User: The target is an HMG box domain-containing protein from Ascovirus, possibly just one domain of it.

Target sequence: MIAKSNSNNTMTALDGVHQINSLVTSVFSDSEHINEWLSLSKQRALNMILKRTMRIKNRRKRPIQPTAYNLFYKDQVPVLTKEFPNISCRDIMKEAARRWNYHKQYNPKYLLDNYNYRTERTSDK

Starting minibinder: MDEYLREIGEELAGRMPPEYFEEVGELLSKLSDEGEEIVMLALLVIVQFSRDALKEFIEKLKERI

Folding the sequences together gives this model.
Amino acid sequence: MIAKSNSNNTMTALDGVHQINSLVTSVFSDSEHINEWLSLSKQRALNMILKRTMRIKNRRKRPIQPTAYNLFYKDQVPVLTKEFPNISCRDIMKEAARRWNYHKQYNPKYLLDNYNYRTERTSDK
Amino acid sequence: MDEYLREIGEELAGRMPPEYFEEVGELLSKLSDEGEEIVMLALLVIVQFSRDALKEFIEKLKERI
């Protein structure tokens, strides 16, 4: 019936790799970065990320170096979800960034004290 | 799916400079759920490049959507 089943039935990790490569090579079509994206090391990284993220909820804890923003973001997820129970990931990203920027501008001590984030060099004590 | 994407966003928060997060969130708001996933996964690889590559990807992606 369907002569080309791969347009309707390919819901695999390979299909995910293809879609991501299609996007990135299109976006980088005039960029020298396309060569790095297509390199063996980056393509292997893409495949490993896809495999890892499919199980990310159940087996993570691999921060090499959590940044201050990473820690702040992790704290904001439950706060935003409690305030807005149906909030989407993209809205969490926007609002967390807005709250971060607010603290950077108006209360940088909060970020230093809670997340060890230095907006300016302070004197050592 | 939400939990999946939240975990990816959490990982990006550790790798991507925070000044790009609001802009990325705005971009993702214009995409389908599939597009959002594809772009977030691409970003996890591209953040390993350079700040210039990340900025260029974001800027060129904005022009295409």

How does this design sit on the target?

Reply: The helical binder has no reliably predicted placement, so its contacts are unknown. All structures and binding effects discussed here are inferred by computation, not observed.

User: Is E26D+A42V, in binder helices 2 and 3, expected to increase affinity?

Reply: No, no change is expected. A shorter acid and a slightly larger hydrophobic side chain leave the placement uncertain. The starting design remains the baseline, the design each new mutant is built on and compared with.

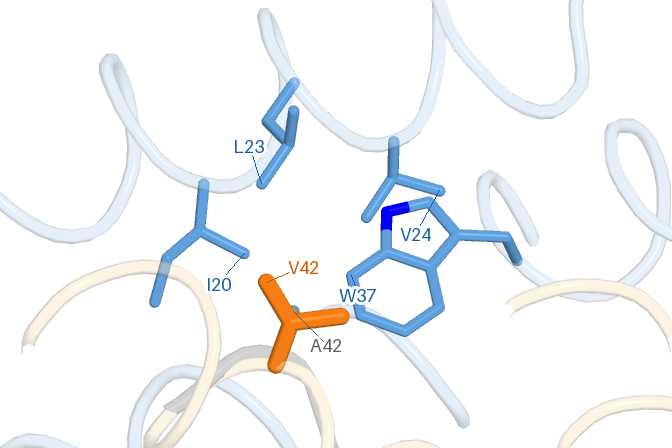
A42V near target Ile20, Leu23, Val24 and Trp37, with the old side chain gray, the new one orange and target residues blue. Each close-up shows one of several predicted models, with close polar atoms joined by dashes; the text follows the consensus of the predictions, so the two can differ.

User: Is the F49Y mutant, in helix 3, an improvement over the baseline?

Reply: No, it is predicted to be on par. With a hydroxyl added to the ring, the binder still has no clear position, and Phe49 stays.

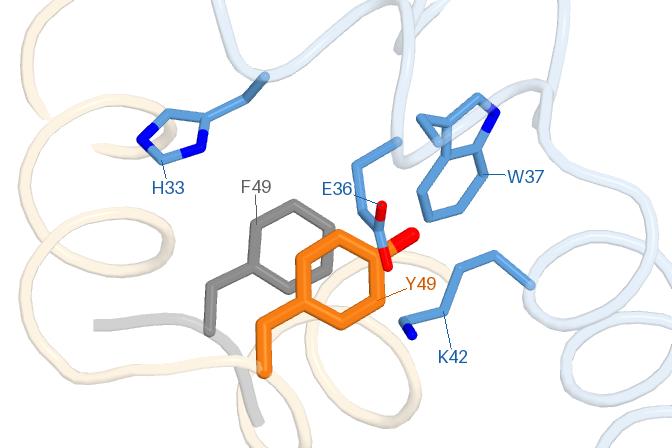
F49Y with target His33, Glu36, Trp37 and Lys42.

User: What does E7Y+F21M, in helices 1 and 2, do to affinity?

Reply: It raises predicted affinity greatly, and the binder now takes a definite position. Tyr7 rests against target Thr53 and Ile56, and Met21 against target Tyr69 and Met93. An aromatic ring and a flexible nonpolar chain plausibly suit these patches, though their contributions cannot be separated. This becomes the baseline.

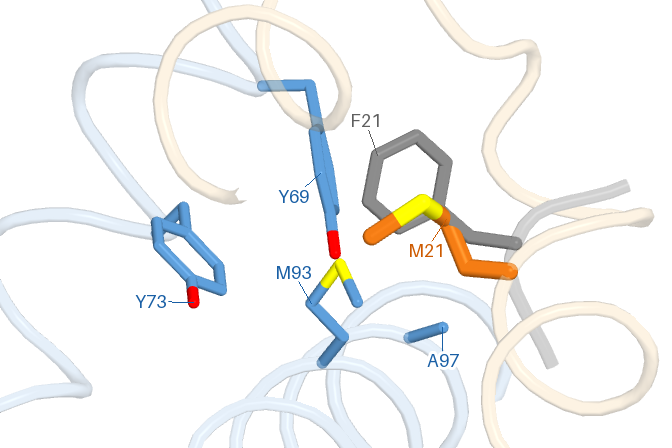
F21M with target Tyr69, Tyr73, Met93 and Ala97.

User: Binder Glu11 in helix 1 grazes target Arg52 and Ile64, while Glu19 in helix 2 has no lasting contact. Is E11R+E19L expected to increase affinity?

Reply: No, a decrease is expected, so both glutamates stay. Neither new residue holds a contact, and binder Arg15 moves away from the like-charged target Arg52. Added positive charge near Arg52 may be unfavorable, but the contacts do not settle the cause.

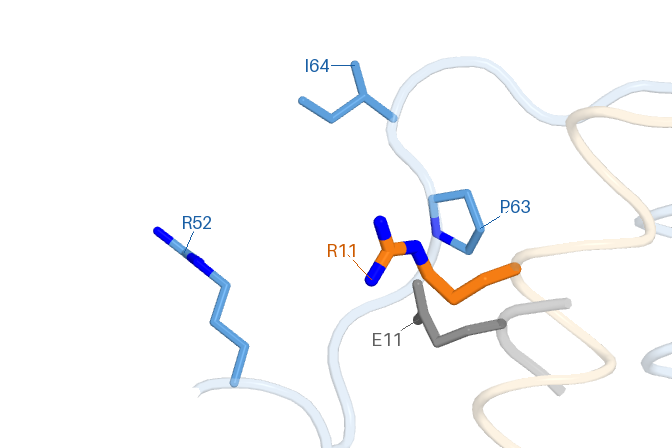
E11R with target Arg52, Pro63 and Ile64.

User: Binder Leu44 in helix 3 lies against target Ile49. Does L44F improve on the baseline?

Reply: No, it is a predicted step backward and is dropped. Phe44 still meets target Ile49, but the binder shifts, gaining some contacts while its Phe49 leaves target Glu36. The larger ring may be hard to accommodate.

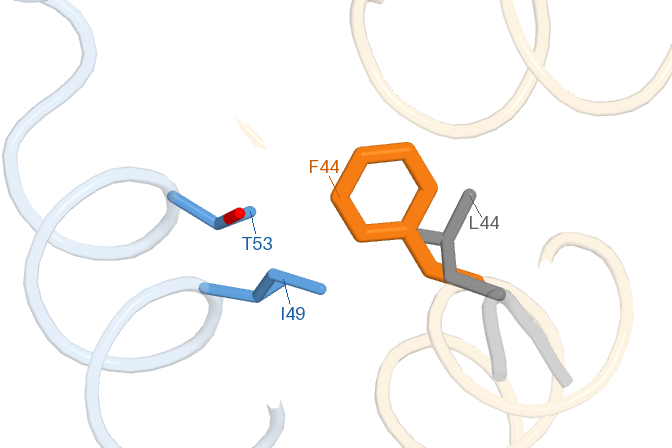
L44F with target Ile49 and Thr53.

User: Binder Ala53 in helix 4 touches target His33. What does A53M do to affinity?

Reply: It raises modelled affinity. Met53 reaches target Phe28 and Glu36 as well as His33, probably filling space that alanine leaves open, although contacts elsewhere also rearrange. Met53 joins the baseline.

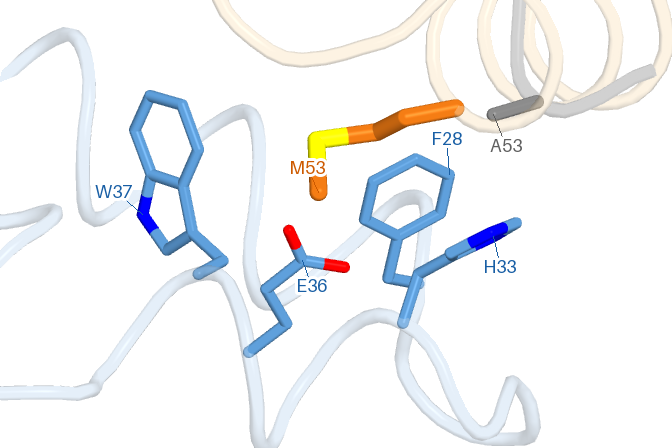
A53M with target Phe28, His33, Glu36 and Trp37.

User: Along helix 4 from Met53, binder Lys60 touches target Val27 and forms a salt bridge with target Asp30. Should M53A+K60R increase affinity?

Reply: No, a decrease is expected, and the baseline stands. Arg60 keeps both contacts and adds a hydrogen bond to the backbone of target Val27, but Ala53 reaches only target His33. Given the gain from A53M alone, losing methionine is the likely cause.

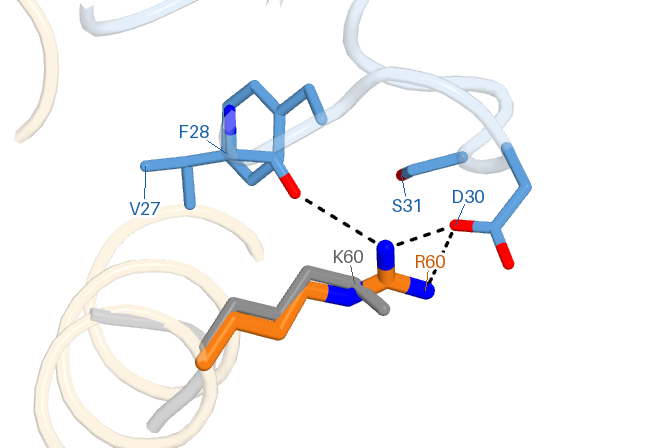
K60R with target Val27, Phe28, Asp30 and Ser31.

User: Binder Glu10 in helix 1 meets target Tyr73 and Lys74 and has a backbone hydrogen bond with target Asn70. Ile38 in helix 3 contacts target Met11, Gln19, Ile20 and Leu23. Is E10D+I38L an improvement?

Reply: No, it is computed to be on par and is not kept. The shorter Asp10 only brushes target Tyr73, while Leu38 retains its partners except Met11. The contacts do not explain why these losses cost so little.

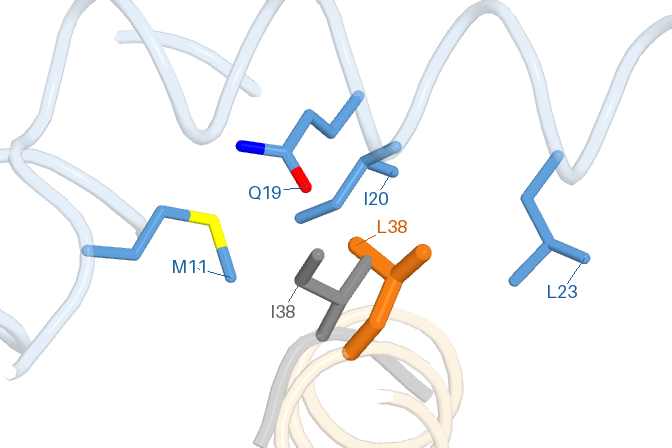
I38L with target Met11, Gln19, Ile20 and Leu23.

User: Binder Glu34 in helix 3 has no stable target contact. What does E34K do to affinity?

Reply: Nothing meaningful; predicted affinity holds steady. Lys34 also finds no partner, which probably explains why reversing the charge is tolerated. The baseline is unchanged.

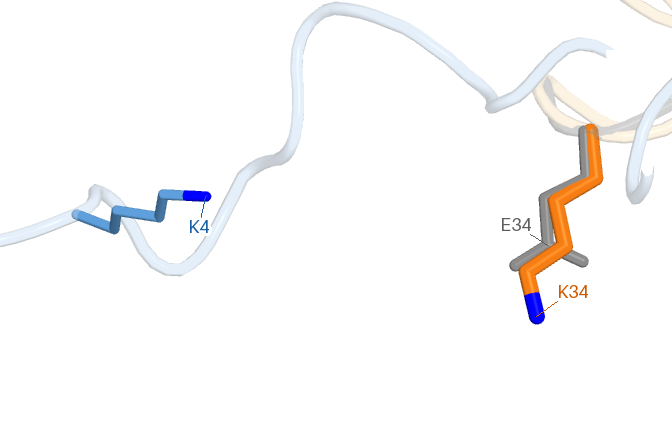
E34K with target Lys4.

User: Binder Val45 in helix 3 nestles against target Trp37, Leu46 and Ile49. Is V45A expected to increase affinity?

Reply: No, a decrease is expected. Ala45 reaches only target Trp37, probably leaving this hydrophobic patch underfilled. Val45 stays.

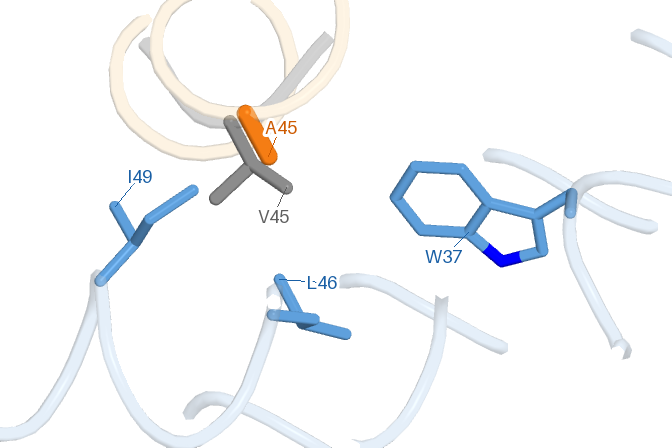
V45A with target Trp37, Leu46 and Ile49.

User: Binder Met53 sits against target Phe28, His33 and Glu36. Is M53D an improvement over the baseline?

Reply: No, it is predicted to be a large step backward, with no dependable placement left. A short, charged aspartate is probably a poor partner for target Phe28 and may repel target Glu36. Met53 stays.

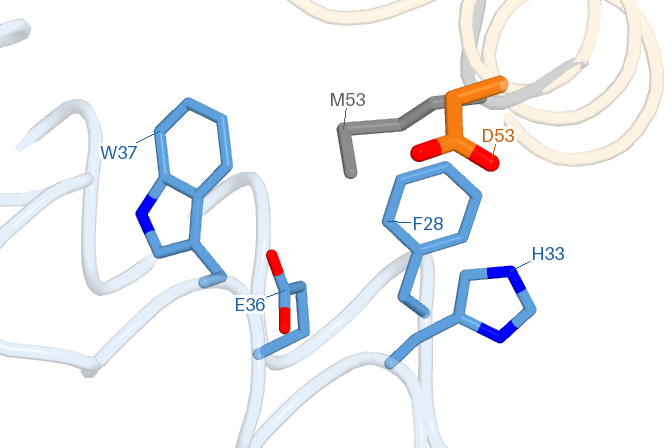
M53D with target Phe28, His33, Glu36 and Trp37.

User: Binder Ser29 in helix 2 hydrogen-bonds to target Lys94, and binder Ala42 lightly touches target Ile20, Leu23 and Val24. What does S29E+A42W do to affinity?

Reply: It lowers predicted affinity sharply and leaves the binder's position uncertain, so neither mutation is kept. Tryptophan may be too bulky for alanine's space, but losing the serine hydrogen bond could also matter.

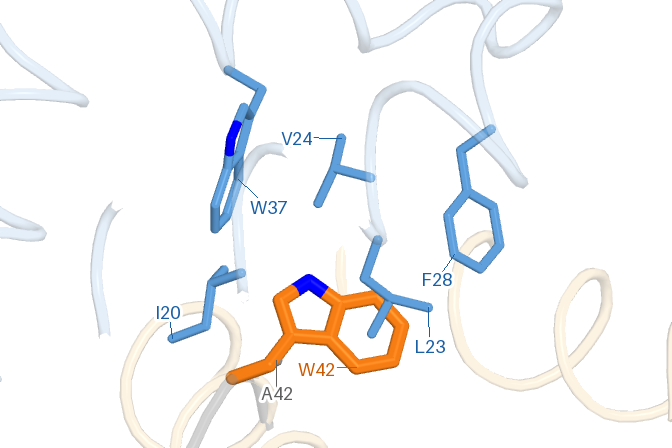
A42W with target Ile20, Leu23, Val24, Phe28 and Trp37.

User: Binder Ala13 in helix 1 touches target Tyr69 and Tyr73, and binder Glu36 in helix 3 forms a salt bridge with target Arg90. Should A13W+E36Q increase affinity?

Reply: No, no change is expected, and the baseline stands. Trp13 meets target Met93 instead, Gln36 has no lasting contact, and binder Glu10 loses its hydrogen bond to target Asn70. The new packing may offset the losses.

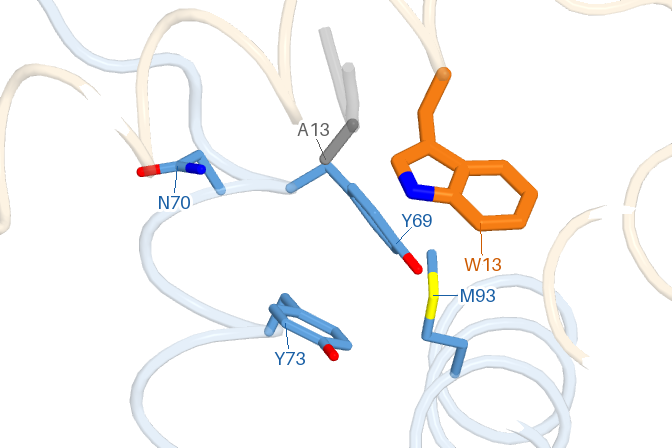
A13W with target Tyr69, Asn70, Tyr73 and Met93.

User: Binder Tyr4 in helix 1 lies against target Thr53 and Met54, and binder Leu44 now also touches Thr53. Is Y4M+L44H an improvement?

Reply: Yes, an improvement is predicted, and both mutations enter the baseline. Met4 contacts target Thr53 and Arg59, while His44 keeps the Thr53 contact and adds a hydrogen bond to it. Binder Tyr7 also gains contact with both target residues. A polar partner may suit the threonine, but neither mutation can be credited alone.

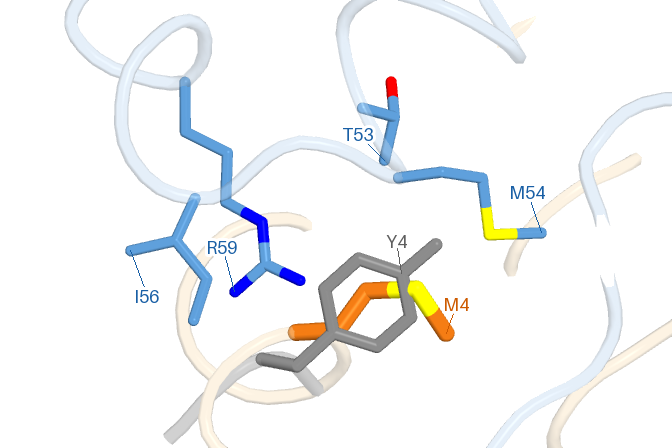
Y4M with target Thr53, Met54, Ile56 and Arg59.

User: In helix 1, binder Arg6 touches target Val77, and Ala13 still meets target Tyr69 and Tyr73. What does R6Y+A13S do to affinity?

Reply: It raises computed affinity, giving a new baseline. Tyr6 lies against target Ser88, Cys89 and Ile92 and hydrogen-bonds to the backbone of target Ile87. Ser13 keeps both tyrosine contacts and hydrogen-bonds to target Asn70, while binder Glu10 gains a salt bridge with target Lys74. Either new hydroxyl could help by adding a polar bond alongside packing.

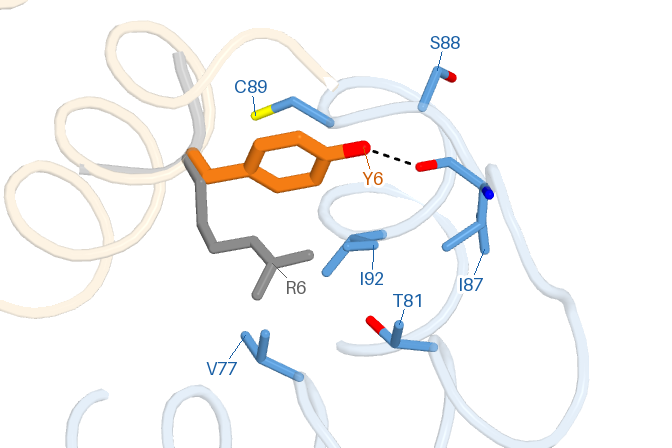
R6Y with target Val77, Ile87, Ser88, Cys89 and Ile92.

User: Binder Ser13 has those contacts, and Glu22 in helix 2 touches target Ala97 and forms a salt bridge with target Arg98. Is S13W+E22T expected to increase affinity?

Reply: No, a large decrease is expected. Trp13 retains only target Tyr69, Thr22 just grazes target Asn101, and the binder shifts, breaking Tyr6's hydrogen bond. Tryptophan at 13 is tolerated in A13W+E36Q, so bulk alone is an incomplete explanation; losing the serine bond or the salt bridge may contribute. Neither mutation is kept.

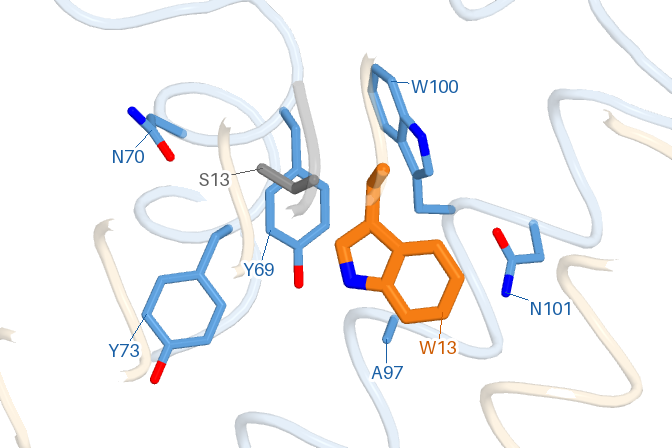
S13W with target Tyr69, Asn70, Tyr73, Ala97, Trp100 and Asn101.

User: Which design comes out best overall?

Reply: The one carrying Y4M+R6Y+E7Y+A13S+F21M+L44H+A53M. It is predicted to bind far better than the start, with a confidently modelled interface.

Its sequence: MDEMLYYIGEELSGRMPPEYMEEVGELLSKLSDEGEEIVMLALHVIVQFSRDMLKEFIEKLKERI

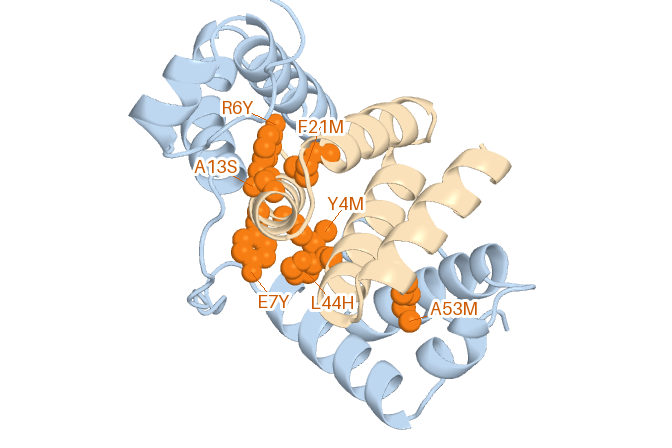
The final complex, with the target pale blue, the binder pale orange and side chains that differ from the start as orange spheres.

User: What does this target want from a binder?

Reply: The predictions favor well-fitted nonpolar side chains. The clearest cases are binder Met53 against target Phe28 and His33, and binder Val45 against target Trp37, Leu46 and Ile49.

Paired mutations lend less direct support to binder Met21 against target Tyr69 and Met93, and binder Met4 and Tyr7 around target Thr53. They also favor side chains that both pack and hydrogen-bond: binder Tyr6, Ser13 and His44, bonding to target Ile87, Asn70 and Thr53 respectively. In the best model, acidic binder residues 10, 22, 26 and 36 pair with target Lys74, Arg98 and Arg90, though their individual worth is unresolved.

On the binder, the predictions disfavor aspartate at 53, alanine at 45 or 53, and phenylalanine at 44. They also argue against E11R+E19L, S29E+A42W and S13W+E22T, without showing which mutation in each pair is responsible.